The site on this Rv3235 family protein posed a mixed chemical problem. A binder had to cover nonpolar helical surface, accommodate several charged arginines, and satisfy the backbone hydrogen-bonding groups of an exposed loop. A nanobody (VHH) was varied against it, and each mutant was compared with the working design, the best obtained up to that point. All structures and changes in binding described here were predicted by computation, and none was measured.

Target sequence: MNSDGGHEIARGVVSDDGIIHIELSKDPVSYHIVRCLADGITSEQSRSLAISSCWLVCMCTDVIRGRQTTARLQRRVTGECLQRLETLAQLMQDHVRSHRGPEDRLRFLPVVPHKLIGMFVSATTLELSAYLTIGRTQRWANLVLRRIGGRWMCTVADIG

Starting nanobody: EVQLLESGGGLVQPGGSLRLSCAASGRTSSIFMMAWFRQAPGKERELVSEIFAGIDIYYADSVKGRFTISRDNSKNTLYLQMNSLKPEDTAVYYCNAETLRVPGFADYWGQGTLVTVSS

The two are predicted to dock like this:
Amino acid sequence: MNSDGGHEIARGVVSDDGIIHIELSKDPVSYHIVRCLADGITSEQSRSLAISSCWLVCMCTDVIRGRQTTARLQRRVTGECLQRLETLAQLMQDHVRSHRGPEDRLRFLPVVPHKLIGMFVSATTLELSAYLTIGRTQRWANLVLRRIGGRWMCTVADIG
Amino acid sequence: EVQLLESGGGLVQPGGSLRLSCAASGRTSSIFMMAWFRQAPGKERELVSEIFAGIDIYYADSVKGRFTISRDNSKNTLYLQMNSLKPEDTAVYYCNAETLRVPGFADYWGQGTLVTVSS
């Protein structure tokens, strides 16, 4: 049961609101997920996917920045999504090696997620946007999660 | 920080059963994944089973149908019910938890519990 999203029936809109705690972070991450088009999805599942999305945004961003390898993503993203992330990570590495500038400094600042906004476009597909910061830089990331082979897999991770 | 303490290992005959427990304590509210890994003598540590974000459960092919992972959120305890044990299941079993952290991510590991399957 989502503590913040318990009033879902009024006016015909079904949505879930809640918070996610991050270790050593001052503020929790808020989420708002609409599931009007998704028969059978519960508030608990919606919260679980918000947690997954928060982790994915942070991990994918750190992979692209060269702070993490793709090893932890193997069961969480599709092969095509993984290949795109590896390509972006290589392009970022090549850029940094050939051009020294503010991007070098930003690589080491923590990714801080703040807000997730999502919609189940079906019982098997969640489209989600995440607002995050890296130092003073503001970014929106877009994710698509799909139910594949009994698991929720990230098929699109577009880090702003 | 999170602390993990496994229990329930021991010596059992082939075909027998054991139930492993992993009690999580400390700052557990940021845990989004808990898992069981194992390491047999001379082999690399391998993933046995995991619960990701409270919704997705994974089993390694070698244990599907024999092992069941579960979590009691009220006790912050992860379980692994191991049935139809084989000598190949002999290993030190480790509890693992992962949290989101600023900065980065944190992995926490228990000290391990030995399971021996032998005649």

Residues were numbered sequentially along each chain, not by an antibody scheme.

## Mutant 1

Ser30Asp + Arg101Tyr was a far poorer predicted binder than the starting design and was discarded. In the binder, Ser30 of CDR1 had hydrogen-bonded to the backbone of target His21, and Arg101 of CDR3 had lain against target Glu23 and Leu24. The mutant could not be placed reliably, so its contacts offered no explanation, and neither swap could be singled out.

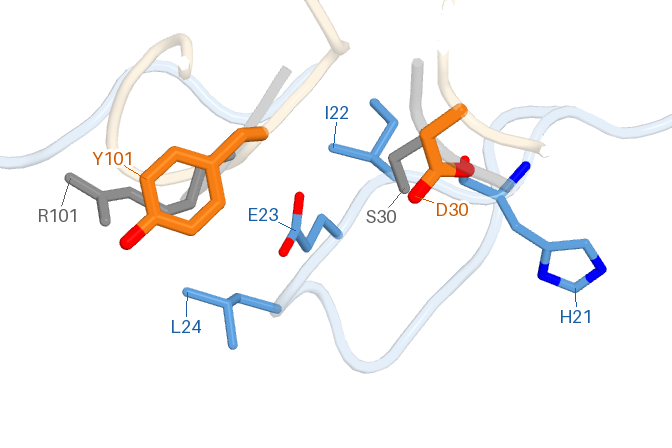
Ser30Asp + Arg101Tyr, with old side chains in gray, new ones in orange, and target His21, Ile22, Glu23 and Leu24 in blue. Each close-up shows one of several predicted models, with close polar atoms joined by dashes; the text follows the consensus of the predictions, so the two can differ.

## Mutant 2

Ala53Pro + Ile55Val, both in CDR2, came out behind in the prediction. Proline kept the backbone hydrogen bond to target Ser48 but lost alanine's contacts with Ile51 and Ser52. The shorter valine still met target Gln45, Ser48 and Trp152, but not Leu49. A looser fit to this helix may have caused the loss, and neither swap was kept.

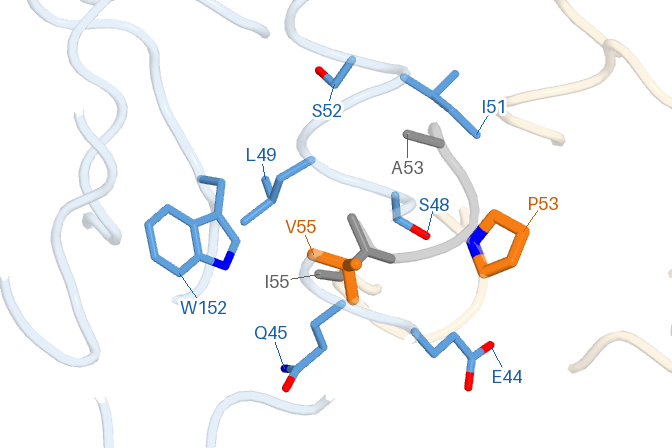
Ala53Pro + Ile55Val beside target Gln45, Ser48, Leu49, Ile51, Ser52 and Trp152.

## Mutant 3

Ile55Gly was computed to be unfavorable, leaving the starting design in place. Isoleucine had rested against target Gln45, Ser48, Leu49 and Trp152, whereas glycine made no lasting contact. Binder Phe52 also lost touch with target Ser52 and Trp55, suggesting that the branched side chain both covered surface and steadied CDR2.

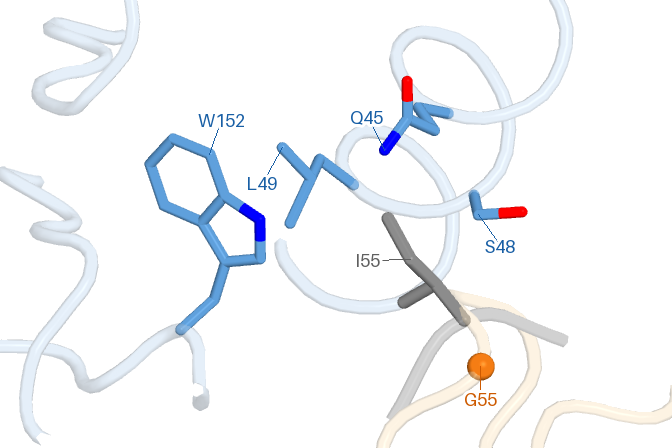
Ile55Gly with target Gln45, Ser48, Leu49 and Trp152.

## Mutant 4

Pro103Gly, in CDR3, gave a better predicted binder and entered the working design. Proline had sat against target Pro110, while glycine only grazed Asp62, Arg67, Pro110 and Val111. Binder Val102 gained contact with target Leu24, and binder Phe105 exchanged target Trp55 for Arg72. Since glycine itself touched so little, the benefit probably came from backbone freedom that let the loop settle differently.

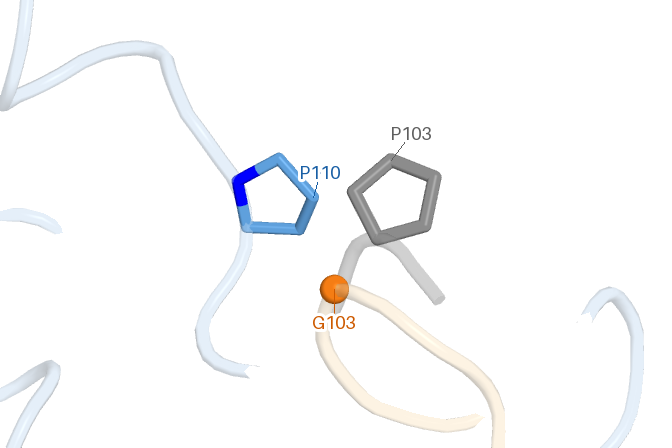
Pro103Gly next to target Pro110.

## Mutant 5

Asp56Asn + Arg101Ser came out about level in the prediction and was not adopted. In CDR2, Asn56 lost the salt bridge to target Arg76 but kept the contact with Arg151 and the hydrogen bond to the Trp152 backbone. Ser101 still touched target Glu23, without arginine's salt bridge to it or contact with Leu24. These ion pairs apparently contributed little, as is common where water competes for charges.

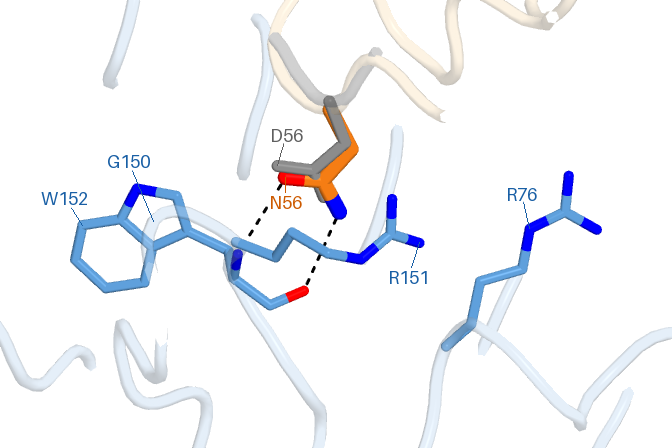
Asp56Asn with target Arg76, Arg151 and Trp152.

## Mutant 6

Tyr58Phe was computed to be roughly neutral, and the working design kept tyrosine. Either ring at this CDR2 position leaned on target Arg75, which suggested that the hydroxyl group added little.

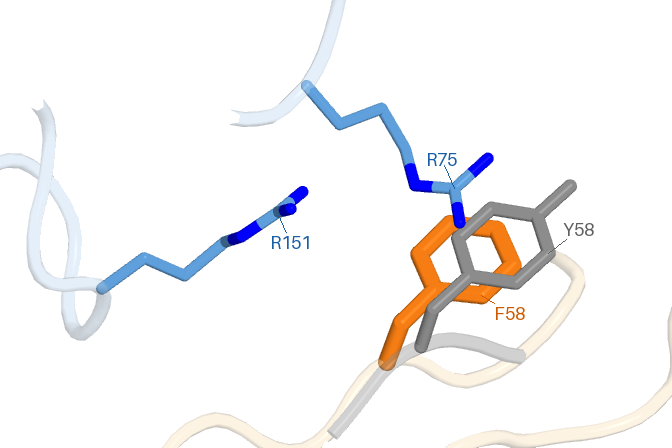
Tyr58Phe near target Arg75 and Arg151.

## Mutant 7

Phe52Leu + Gly103Ala fell far behind in the prediction and was dropped. The CDR2 phenylalanine had spanned target Ser52, Trp55 and Arg76, but leucine reached only Arg76. Ala103 pressed on target Pro110, which glycine had merely brushed. Loss of the broad aromatic face, reduced freedom in CDR3, or both could have been responsible.

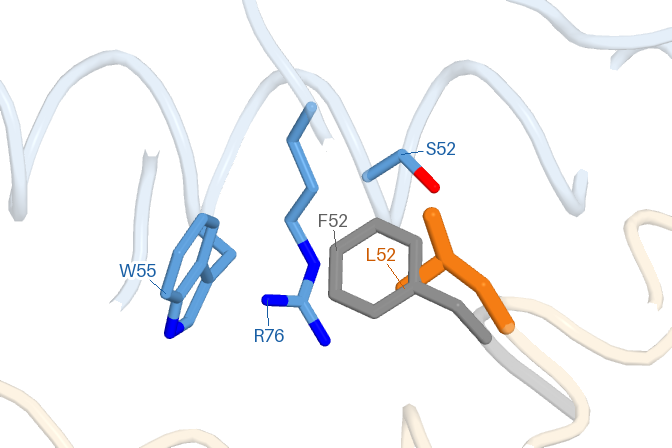
Phe52Leu with target Ser52, Trp55 and Arg76.

## Mutant 8

Met33Ile + Val102Tyr came out ahead in the prediction, and both swaps were carried forward. In CDR1, Ile33 met target Trp55, where methionine had made no stable contact. Tyr102 kept valine's backbone hydrogen bond with target Glu23 and its contacts with Leu24, Ser25 and Pro110, and extended to Val112. Binder Phe32 also gained target Ile20 and Ile51. Wider nonpolar coverage was a plausible cause, although the swaps' shares were not separated.

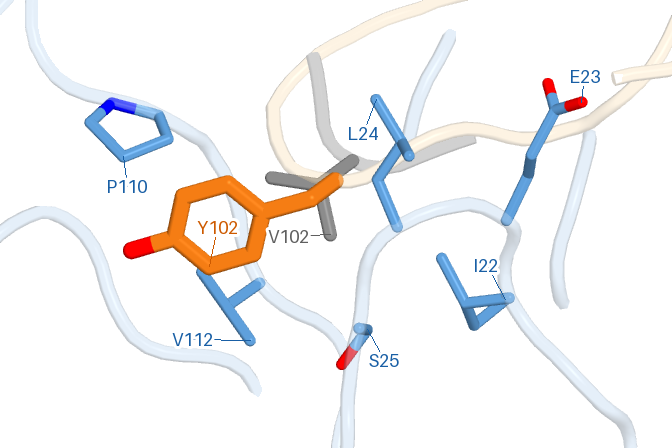
Val102Tyr among target Glu23, Leu24, Ser25, Pro110 and Val112.

## Mutant 9

Tyr102Asn + Tyr108Arg, both in CDR3, was computed to be strongly unfavorable and was set aside. Asn102 added a hydrogen bond to the backbone of target Leu24 but no longer reached Pro110 or Val112. Arg108 formed a salt bridge with target Glu23, replacing tyrosine's hydrogen bond and close contact there. The new polar interactions seemingly could not repay the loss of the rings.

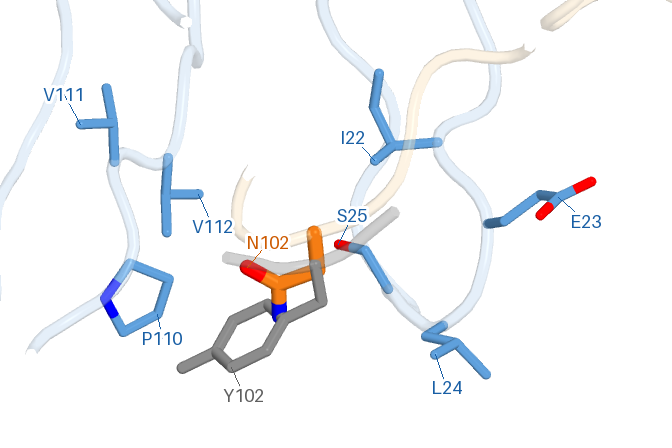
Tyr102Asn with target Glu23, Leu24, Ser25, Pro110 and Val112.

## Mutant 10

Phe52Trp + Ile55Gly made a poorer predicted binder and was not retained. Despite its size, Trp52 met target Ser52 and Arg76 but missed Trp55. Gly55 again gave up isoleucine's contacts, and binder Ala53 lost its backbone hydrogen bond to target Ser48. Because Ile55Gly had been unfavorable alone, the effect of tryptophan remained uncertain.

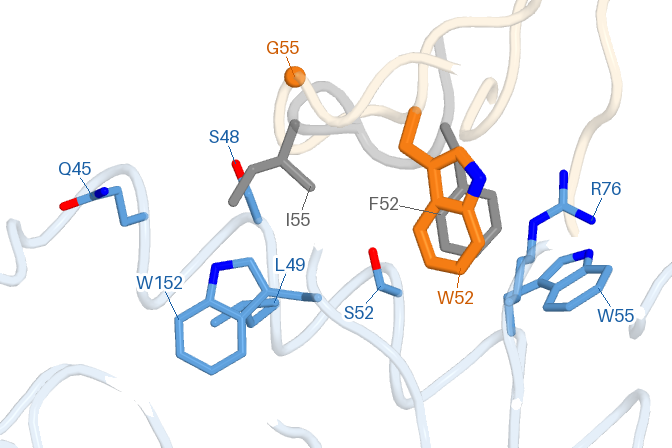
Phe52Trp + Ile55Gly beside target Gln45, Ser48, Leu49, Ser52, Trp55, Arg76 and Trp152.

## Mutant 11

With Gly103Thr, the nanobody came out far behind in the prediction, so glycine stayed. In the working design, the Gly103 backbone by then hydrogen-bonded to target Arg67. Threonine lost that bond and only skimmed Arg67 and Pro110. Its β-branched side chain may have disfavored a loop shape open to glycine, a reading consistent with the proline and alanine variants.

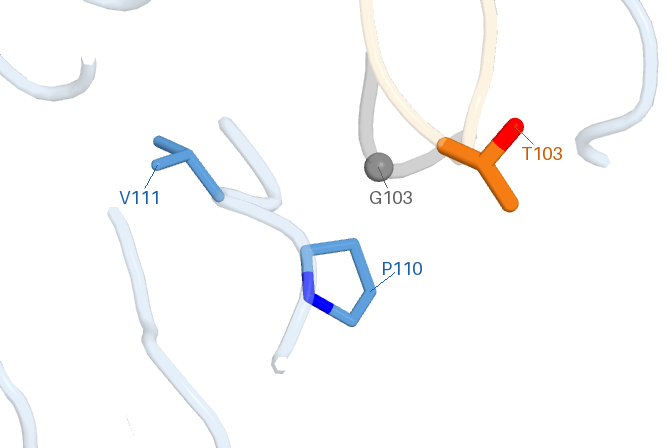
Gly103Thr near target Pro110 and Val111.

## Mutant 12

Tyr102Lys was a much poorer predicted binder and was discarded. Lysine preserved the backbone bond with target Glu23 and the contacts with Leu24, Ser25 and Val112, but lost Pro110. Binder Ser30 also lost its hydrogen bond to the Glu23 backbone. A flexible, charged chain was probably a poor substitute for a flat ring on this largely nonpolar patch.

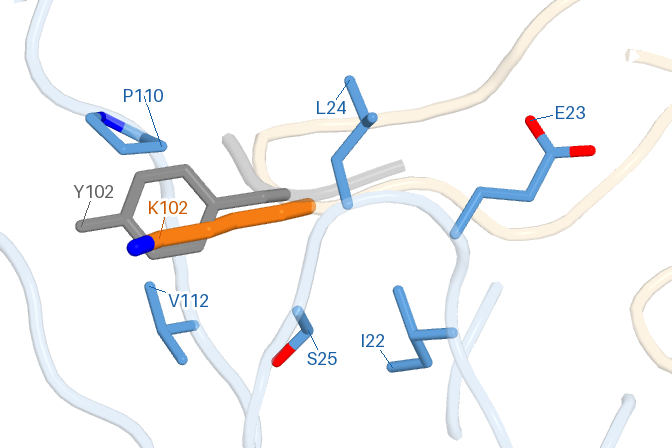
Tyr102Lys among target Glu23, Leu24, Ser25, Pro110 and Val112.

## Mutant 13

Tyr102Ile was computed to be highly unfavorable, and tyrosine was retained. Isoleucine touched every target residue that tyrosine had and added Ile22, so the local contacts did not explain the result. Farther off, binder Ser30 lost target Glu23 and binder Phe32 lost target Ile20. Similar losses had accompanied asparagine and lysine, hinting that tyrosine helped to seat CDR1 as well.

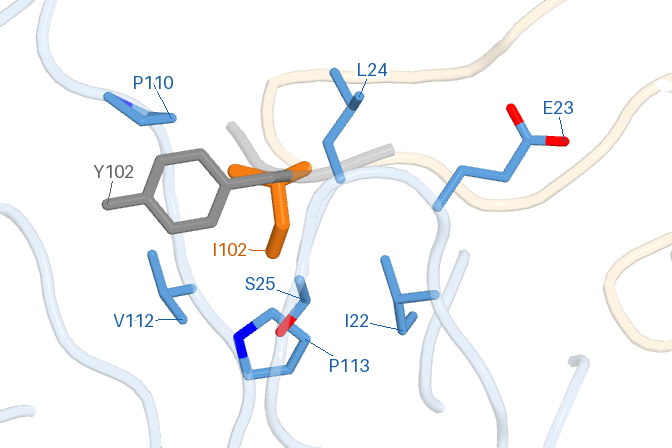
Tyr102Ile with target Ile22, Glu23, Leu24, Ser25, Pro110 and Val112.

## Mutant 14

Phe52Val + Arg101Pro trailed far behind in the prediction and was rejected. Val52 lost target Trp55 and Arg76 and scarcely reached Ser52. Pro101 still touched target Glu23 but lost the salt bridge and the Leu24 contact. The nanobody shifted on the target, and its Ser30 no longer bonded to the His21 and Glu23 backbone. Either the missing ring or proline's backbone constraint could have driven the shift.

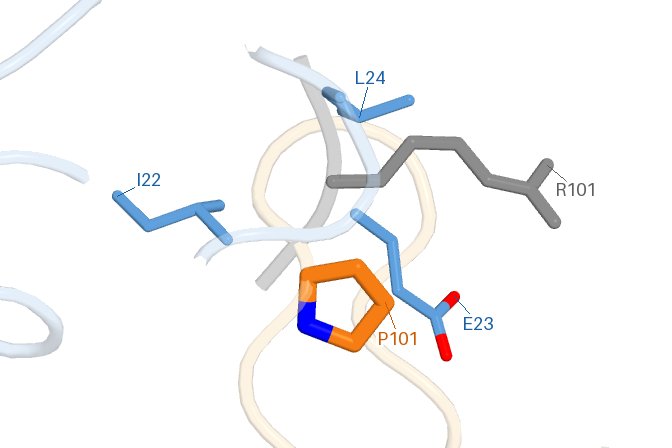
Arg101Pro beside target Ile22, Glu23 and Leu24.

## Mutant 15

Gly54Glu + Thr99Ser was computed to be favorable and became the working design. In CDR2, glycine had only brushed target Ser48, whereas Glu54 lay along Arg47 and Ile51 and formed a salt bridge with Arg47. In CDR3, Ser99 kept threonine's hydrogen bond to target Glu23 without its close packing. Binder Ile33 lost target Trp55, and binder Ile55 lost target Leu49. The glutamate's new interactions offered a plausible explanation, but neither swap was tested alone.

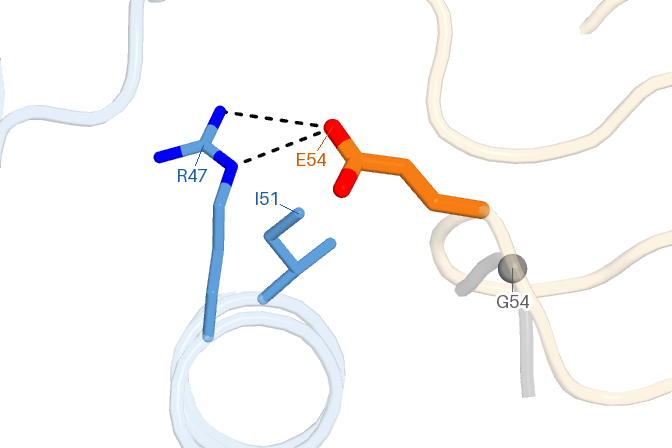
Gly54Glu with target Arg47 and Ile51.

## Final design

The best design overall was mutant 15, which carried Met33Ile + Gly54Glu + Thr99Ser + Val102Tyr + Pro103Gly. It was a far better predicted binder than the starting nanobody, and its interface was modelled with confidence.

Final sequence: EVQLLESGGGLVQPGGSLRLSCAASGRTSSIFIMAWFRQAPGKERELVSEIFAEIDIYYADSVKGRFTISRDNSKNTLYLQMNSLKPEDTAVYYCNAESLRYGGFADYWGQGTLVTVSS

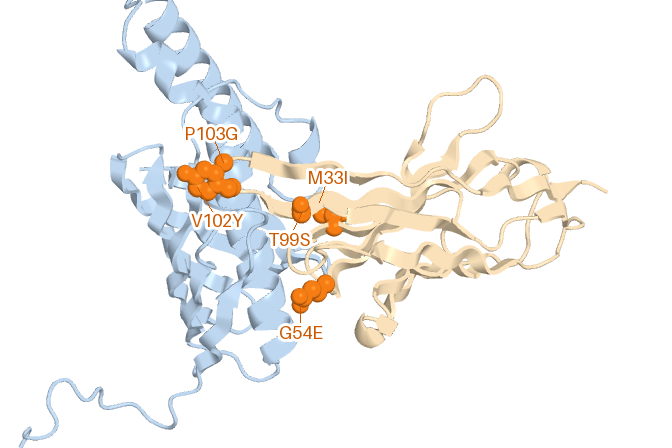
The whole final complex, with the target in pale blue, the binder in pale orange, and side chains that differ from the start as orange spheres.

## What the predictions favored

Along the target loop, the predictions favored a CDR3 that paired its backbone with Glu23 through binder positions 100 and 102. The clearest preferences were for tyrosine at 102, reaching target Pro110 and Val112, and glycine at 103. Binder Ser30, Ser99 and Tyr108 supplied further hydrogen bonds to this loop.

On the helical surface, binder Phe32, Phe52, Leu100 and Phe105 gathered around target Trp55, although only Phe52 among them was varied. Binder position 55 favored a bulky aliphatic side chain. Acidic residues matched the target's arginines, with Glu50 facing Arg75 and Arg76, Glu98 facing Arg72, and Glu54, introduced alongside Ser99, facing Arg47. The binder's Tyr58 hydroxyl and its charges at 56 and 101, removed together, appeared dispensable.

The predictions argued against stripping the side chain from binder position 55, adding one at 103, or replacing Tyr102 with a nonaromatic residue, even a hydrophobic one. Smaller aliphatic residues at 52 also appeared unfavorable, though they were seen only in paired swaps. Overall, side-chain shape and loop freedom seemed to matter most, and a new hydrogen bond or salt bridge did not by itself ensure better predicted binding.